Side-chain swaps in a nanobody designed against a CENP-V/GFA domain protein

The starting design is a 126-residue nanobody that meets its target, a CENP-V/GFA domain-containing protein from Sphingomonadales, mainly through CDR2, with support from the other loops. All structures here are computed, and every outcome is judged from a modelled interface rather than measured.

Target sequence: MKEVAGRPVNGSCLCGAFHFQVLGTLDNVRLCHCDLCRRGNGSAFSANCRVPRSGFTVLKDAGTLRRYESSPGAWRVFCGQCGSPAYSEVENDPDHIRIRLGTLEREASAKIVAHVWVGSKAAWDLIEDSLPCFQEAADPPMEARQC

Starting nanobody: EVQLQASGGGLVQAGGSLRLSCAASGRTSSSLAMAWFRQAPGKEREFVTAISVPYGSPSYTDSVKGRFTISRDNAKNTVYLEMNSLKPEDTAVYYCATNDGGRGGNYKRPEGYDYWGQGTQVTVSS

The predicted pose of the binder on its target:
Amino acid sequence: MKEVAGRPVNGSCLCGAFHFQVLGTLDNVRLCHCDLCRRGNGSAFSANCRVPRSGFTVLKDAGTLRRYESSPGAWRVFCGQCGSPAYSEVENDPDHIRIRLGTLEREASAKIVAHVWVGSKAAWDLIEDSLPCFQEAADPPMEARQC
Amino acid sequence: EVQLQASGGGLVQAGGSLRLSCAASGRTSSSLAMAWFRQAPGKEREFVTAISVPYGSPSYTDSVKGRFTISRDNAKNTVYLEMNSLKPEDTAVYYCATNDGGRGGNYKRPEGYDYWGQGTQVTVSS
């Protein structure tokens, strides 16, 4: 038996100047409540998935992507034309990128597994699901806590 | 409220080494970066290095790359600065800093940090 790869998932920025595809499963999506994710996305949290760079393909760039180093060695990549956040890169994790799930086509299948950095959650936001919550990043192994 | 206690400074000859420590206490759950700045007499406080709390990745000002190493002990909420191959121009009061994550700001600028330690003197003699 061979593992069955899903079809590629398509994504783009708001204006369409940047298009990409992601191969593989989006089975470790995290909802990050840190201040950088909230401000970087303009939202209550950022839905992110760490994926291998080898499975990430830029289909159209138009030279519009820009980068901002929001913390030491961590770069937020966004469309310079429309402002859409796209993904982030971390210098000490060069073989992976962290996709902003909001850029994905609506039909994309993904599994959200945790809330992270909940110590920085916006006071106006309420977590009402039963997913585990972590005060900081919860890379493997994850230890469950009820929010 | 976060309290920062810097220590480990002292007098050392050029080429020597020192290790600074910065222990954080209080409500640190929102900290996203921990940094070292330094200030020589008559100069403005300048960025030396920072470490990303979520990722552990460091950033260094050019004049210290390859000589200084920042690290963090997550369990103790303590950041360290290993300083090697020290030069007289490294003489300064070294300040550790962290943010509470609520204000935004450039991590290479003092305005990106909400809490500051009292500083520790490093003196490098020729």
């Amino acid at each position: 038996m061979k593992e069955v790869a899903g079809r590629p998932v398509n994504g783009s920025c708001l204006c369409g100047a940047f298009h990409f595809q992601v191969l593989g499963t989006l089975d470790n999506v995290r909802l990050c409540h840190c201040d950088l994710c909230r401000r970087g996305n303009g939202s209550a949290f950022s839905a992110n998935c760490r994926v291998p760079r080898s499975g990430f393909t830029v289909l159209k760039d138009a030279g519009t992507l820009r980068r901002y180093e929001s913390s030491p060695g961590a770069w937020r990549v966004f469309c310079g034309q429309c402002g859409s956040p796209a993904y982030s890169e971390v210098e000490n994790d060069p073989d992976h990128i962290r996709i902003r799930l909001g850029t994905l086509e609506r039909e994309a299948s993904a599994k959200i597994v945790a809330h992270v950095w909940v110590g920085s959650k916006a006071a106006w936001d309420l977590i009402e699901d039963s997913l585990p919550c972590f005060q900081e990043a919860a890379d493997p192994p994850m230890e469950a806590r009820q929010c | 409220e976060v309290q920062l206690q810097a220590s480990g400074g002292g007098l050392v000859q050029a080429g020597g080494s020192l290790r600074l420590s910065c222990a954080a206490s209080g409500r640190t759950s929102s900290s996203l970066a921990m940094a070292w700045f330094r200030q020589a007499p008559g100069k403005e406080r300048e960025f030396v290095t920072a470490i990303s709390v979520p990722y552990g990745s460091p950033s260094y000002t050019d004049s210290v790359k390859g000589r200084f190493t920042i690290s963090r002990d997550n369990a103790k909420n303590t950041v360290y600065l290993e300083m090697n191959s020290l030069k007289p121009e490294d003489t300064a009061v070294y300040y550790c800093a962290t943010n509470d994550g609520g204000r935004g700001g450039n991590y290479k600028r003092p305005e990106g940090y909400d809490y500051w330690g009292q500083g520790t003197q490093v003196t490098v003699s020729s």

Numbering is sequential along each chain. In the binder's CDR2, Ser52, Ser57 and Ser59 gather around target Pro72, Val53 and Pro54 lie against target Trp117, and Tyr55 rests on target Ala74 and Val90. Leu32 of CDR1 meets target Asp35, Leu36 and Trp117. In CDR3, the Gly102 backbone hydrogen-bonds to target Asp35 and Arg39, and Tyr107 covers target Glu69, Ser71 and Pro72. Framework Arg72 forms a salt bridge with target Glu136. Each step alters the template, meaning the best design so far, and swaps always name binder residues.

The first step, Val53Ala, loses heavily to the template on predicted affinity. Valine's branched side chain lies against target Trp117, whereas the alanine variant has no reliable placement on the target. A lone methyl group probably offers the indole ring too little nonpolar surface.

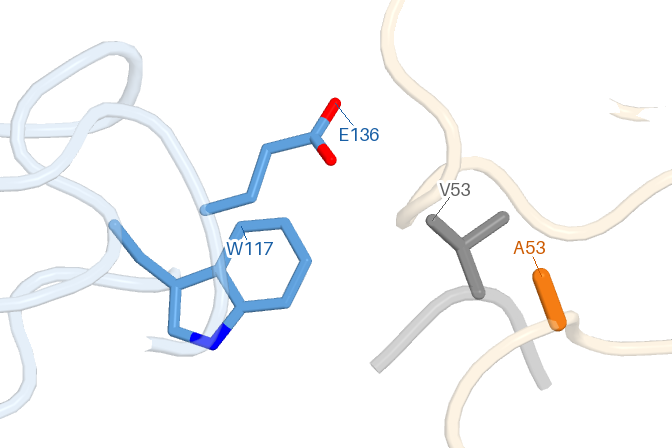
Val53Ala near target Trp117 and Glu136, with the old side chain gray, the new one orange and target residues blue, as in all the close-ups. Throughout, dashed lines are the polar contacts of just the one model drawn; the discussion ignores those that don't recur across predictions.

With Tyr55Ser, predicted engagement with the target fades sharply. The CDR2 tyrosine covers target Ala74 and Val90 while its backbone hydrogen-bonds to Asn92, and with serine the complex cannot be modelled with confidence. Serine retains a hydroxyl but no ring, which suggests that this nonpolar patch needs covering.

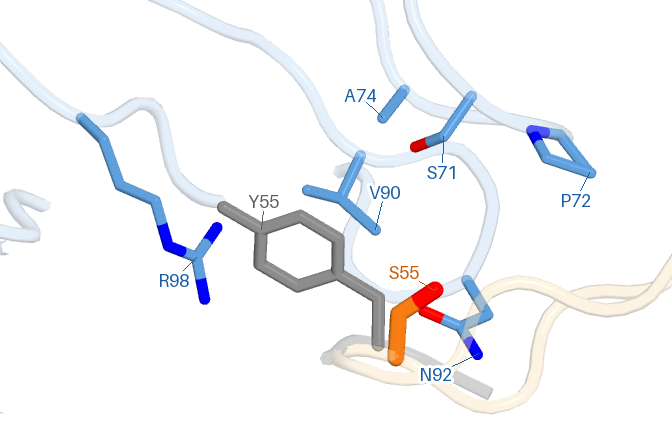
Tyr55Ser with target Ala74, Val90, Asn92 and their neighbours.

The Tyr55Phe variant is predicted to bind about as well as the template. Phenylalanine keeps the contacts with target Ala74 and Val90 and adds Arg98, although the backbone bond to Asn92 is absent. The hydroxyl thus appears dispensable so long as the ring stays. The template retains tyrosine.

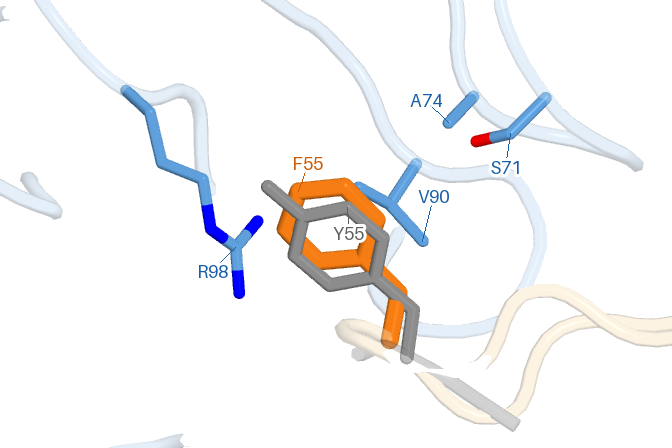
Tyr55Phe with target Ala74, Val90 and Arg98.

Made together, Tyr55Asp, Gly56Lys and Asp100Gln lose by a wide margin on predicted affinity, and the binder's position becomes uncertain. In the template, Gly56 only grazes target Asn92, and Asp100 of CDR3 only grazes Asp35. Replacing the ring at 55 with a charge is a plausible cause, given the serine result, but the swaps cannot be separated.

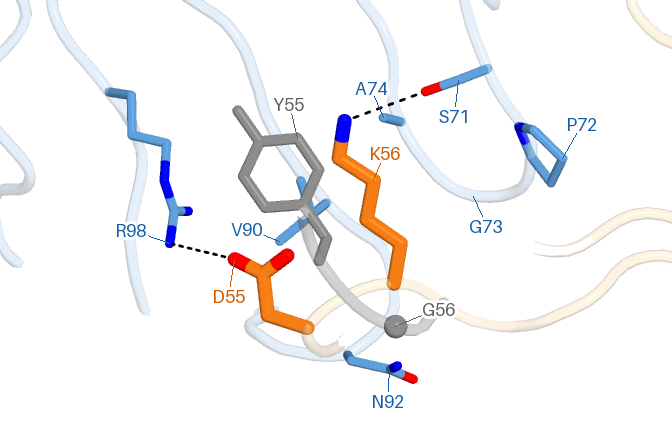
Tyr55Asp and Gly56Lys near target Ala74, Val90 and Asn92.

In CDR3, Tyr107Gln likely weakens engagement with the target. Tyrosine hydrogen-bonds to target Glu69 and lies across Glu69, Ser71 and Pro72, while the glutamine variant yields no dependable model of the complex. Glutamine can also donate hydrogen bonds, so the missing element may be the broad, rigid face of the ring.

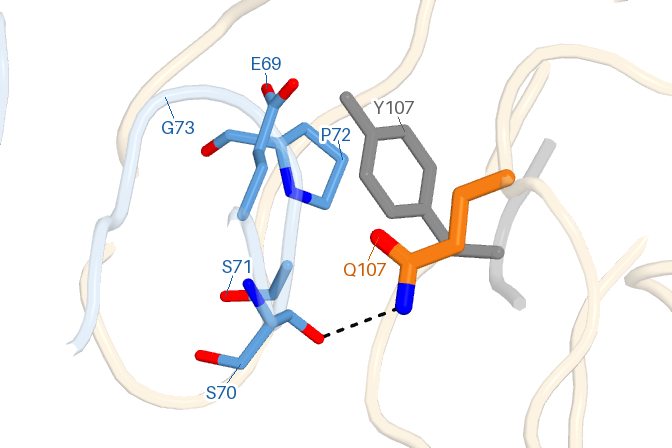
Tyr107Gln beside the target segment from Glu69 to Gly73.

The Arg103Tyr variant is expected to bind much as the template does, and the swap is not kept. Both side chains merely brush target Arg39. Removing a positive charge near another might seem useful, but this CDR3 position is apparently too peripheral for that to matter.

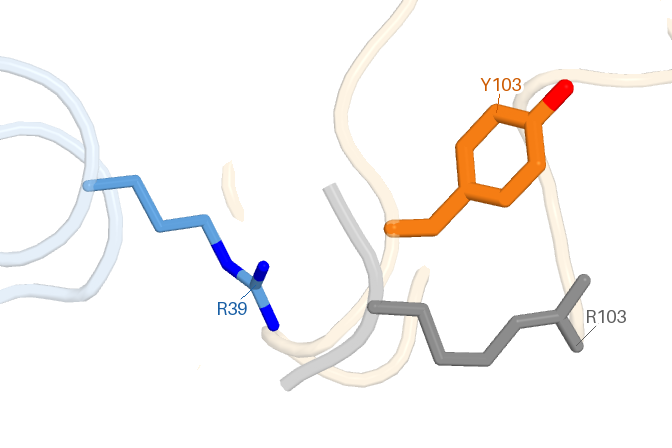
Arg103Tyr beside target Arg39.

The combination of Leu32Phe, Ser57Thr and Ser59Ala wins on predicted affinity and becomes the template. Phe32 keeps leucine's contact with target Leu36 but gives up Asp35 and Trp117. Thr57 preserves serine's hydrogen bond to the Pro72 backbone and its contact with Asn92, and Ala59 still touches Pro72. All three swaps make the surface more hydrophobic, which may help, but the contacts do not explain the gain and no single swap can be credited.

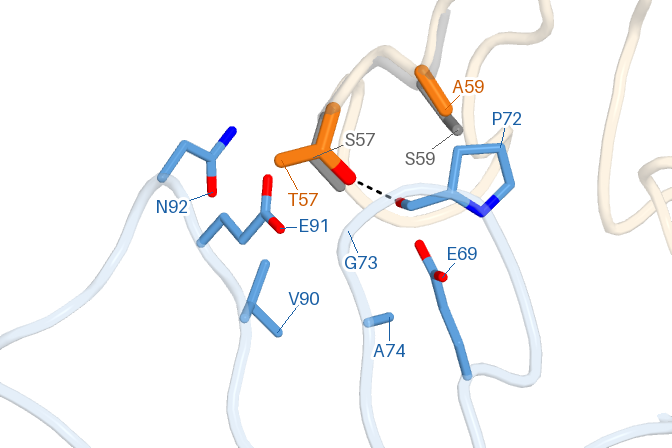
Ser57Thr and Ser59Ala near target Pro72, Gly73 and Asn92.

Under Tyr107Ser, engagement with the target likely fades. Serine reaches only target Pro72, giving up Ser71 and Glu69, hydrogen bond included. Binder Ala33, Ala50 and Thr57 settle against Pro72, but Thr57 loses its bond to that residue's backbone. The rearrangement seems unable to make up for the missing ring.

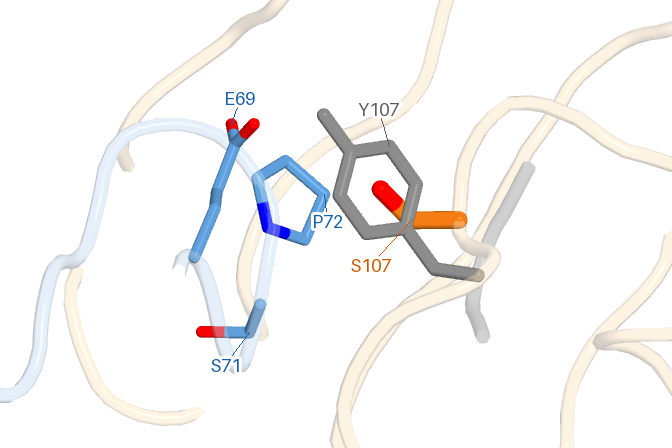
Tyr107Ser with target Glu69, Ser71 and Pro72.

The Pro54Met variant is predicted to bind better than the template and takes its place. Proline touches only target Trp117, whereas the longer, flexible methionine keeps that contact and extends to Cys34. The gain could come from this added nonpolar contact, from freeing the CDR2 backbone of proline's constraint, or from both.

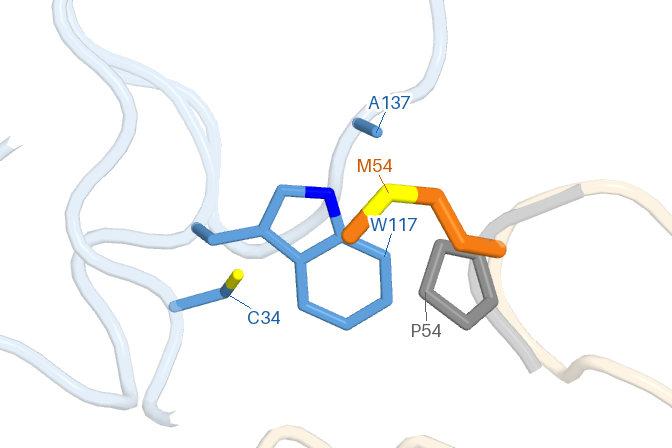
Pro54Met with target Cys34, Trp117 and Ala137.

A step combining Ser29Asp, Ser52Tyr and Gly104Gln loses badly on predicted affinity, leaving no trustworthy binding arrangement. Beforehand, Ser29 of CDR1 skims target Trp117, Gly119 and Ser120, Gly104 of CDR3 skims Arg39, and Ser52 sits directly against Pro72. A tyrosine may be too large for that last site, though either of the other swaps could contribute.

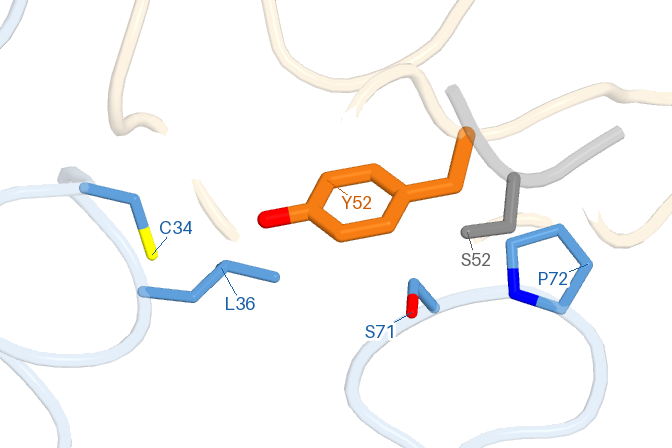
Ser52Tyr near target Leu36, Ser71 and Pro72.

With Ile51Met, engagement likely remains steady, and the template is unchanged. Although this CDR2 residue lies between positions that contact target Pro72, neither isoleucine nor methionine does more than graze it. Exchanging one hydrophobic side chain for another here probably leaves the binding surface much the same.

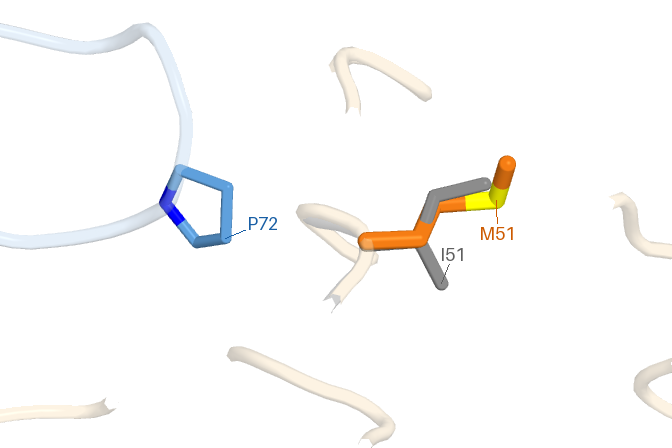
Ile51Met near target Pro72.

The variant carrying Ser52Leu, Gly105Trp and Asn106Met is predicted to bind far worse than the template, and its placement is unresolved. Gly105 and Asn106 of CDR3 previously make only glancing contact with target Tyr68. Tryptophan could disturb a loop shape that relies on glycine, and leucine could crowd target Pro72. Both variants that enlarge Ser52 fare poorly, but neither isolates that change.

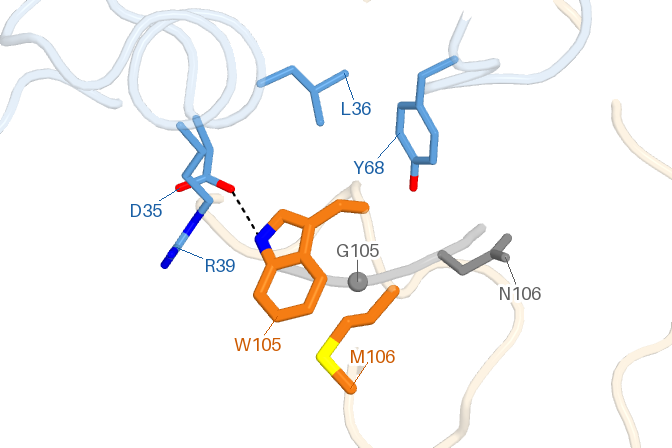
Gly105Trp and Asn106Met near target Leu36, Arg39 and Tyr68.

Met54Ser ties with the template on predicted affinity, so methionine stays. Serine loses target Cys34 and scarcely reaches Trp117, while binder Ser29 gains a hydrogen bond to the backbone of target Gly119. That bond may compensate for the lost contact. Alternatively, the earlier gain at position 54 may owe more to removing proline than to adding methionine.

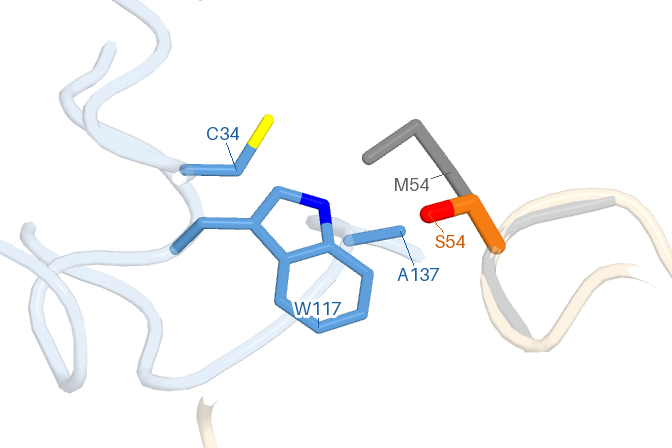
Met54Ser with target Cys34, Trp117 and Ala137.

With Tyr107Phe, engagement likely intensifies, and this variant becomes the template. The hydrogen bond to target Glu69 goes with the hydroxyl, but the ring keeps its contacts with Glu69, Ser71 and Pro72 and adds Ser70. A plain aromatic ring may lie more closely along this segment, with no polar group that must shed water on binding.

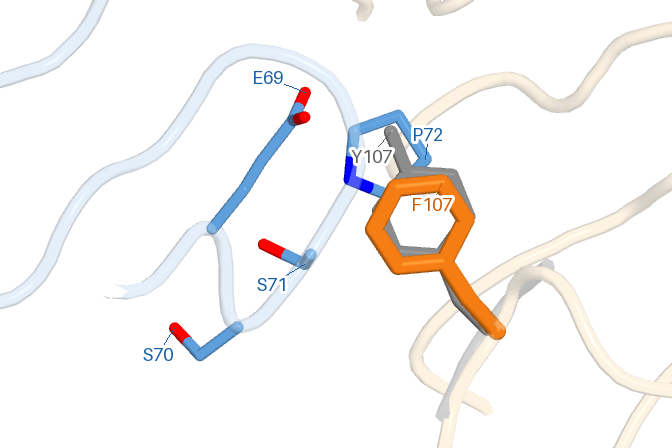
Tyr107Phe along target Glu69, Ser70, Ser71 and Pro72.

The Ala50Ile variant is expected to bind much worse than the template. Isoleucine touches target Pro72, as alanine does, but binder Ala33 and Ser52 lose their contacts with it. Thr57 also trades its bond to the Pro72 backbone for one to target Asn92. The larger, branched side chain appears to push the proline out of its snug seat against CDR2.

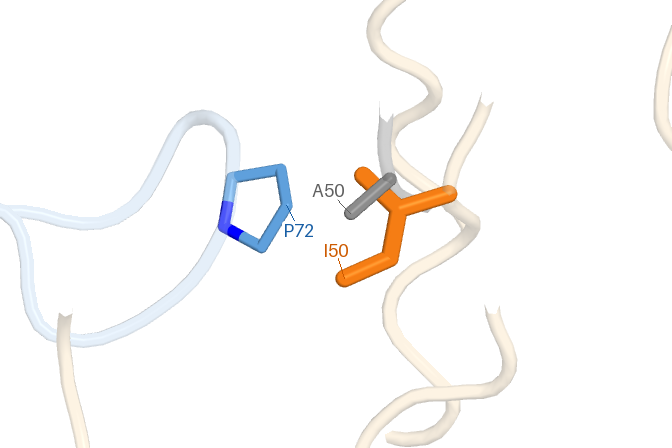
Ala50Ile beside target Pro72.

Phe107Leu loses heavily on predicted affinity. Leucine holds on to target Ser71 and Pro72 but not Glu69 or Ser70. Binder Ala59 leaves Pro72, and Lys108 loses its salt bridge with Glu69, while Ser52 gains a hydrogen bond to Ser71. Taken with the glutamine and serine variants, this suggests that the site calls for a flat aromatic ring, and that hydrophobicity alone is not enough.

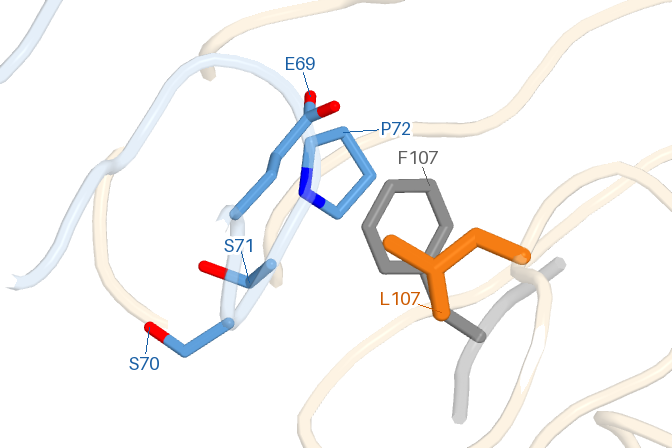
Phe107Leu along target Glu69, Ser70, Ser71 and Pro72.

The best design overall carries Leu32Phe, Pro54Met, Ser57Thr, Ser59Ala and Tyr107Phe. It is predicted to bind far better than the starting nanobody, and its interface is modelled with confidence.

Final nanobody: EVQLQASGGGLVQAGGSLRLSCAASGRTSSSFAMAWFRQAPGKEREFVTAISVMYGTPAYTDSVKGRFTISRDNAKNTVYLEMNSLKPEDTAVYYCATNDGGRGGNFKRPEGYDYWGQGTQVTVSS

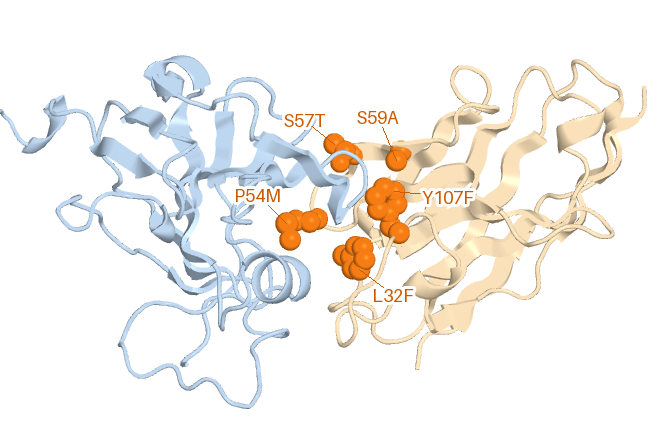
The whole final complex, with the target pale blue, the binder pale orange and the side chains that differ from the start as orange spheres.

The predictions favor a binder that closely surrounds target Pro72. Small side chains at binder positions 33, 50, 52 and 59 line this site, and Thr57 hydrogen-bonds to the proline's backbone. Aromatic rings flank it: phenylalanine at 107 lies along target Glu69 to Pro72, and either tyrosine or phenylalanine at 55 covers target Ala74 and Val90. Toward target Trp117, valine is preferred to alanine at 53, while 54 accepts methionine or serine. Phe32 on target Leu36, the Gly102 backbone bond to Arg39 and the Lys108 salt bridge with Glu69 complete the modelled interface, though none is tested alone. The swaps tried at the marginal positions 51 and 103 make little difference. The predictions argue against removing either flanking ring, shrinking Val53, or adding bulk beside target Pro72 at position 50 and, less certainly, at 52.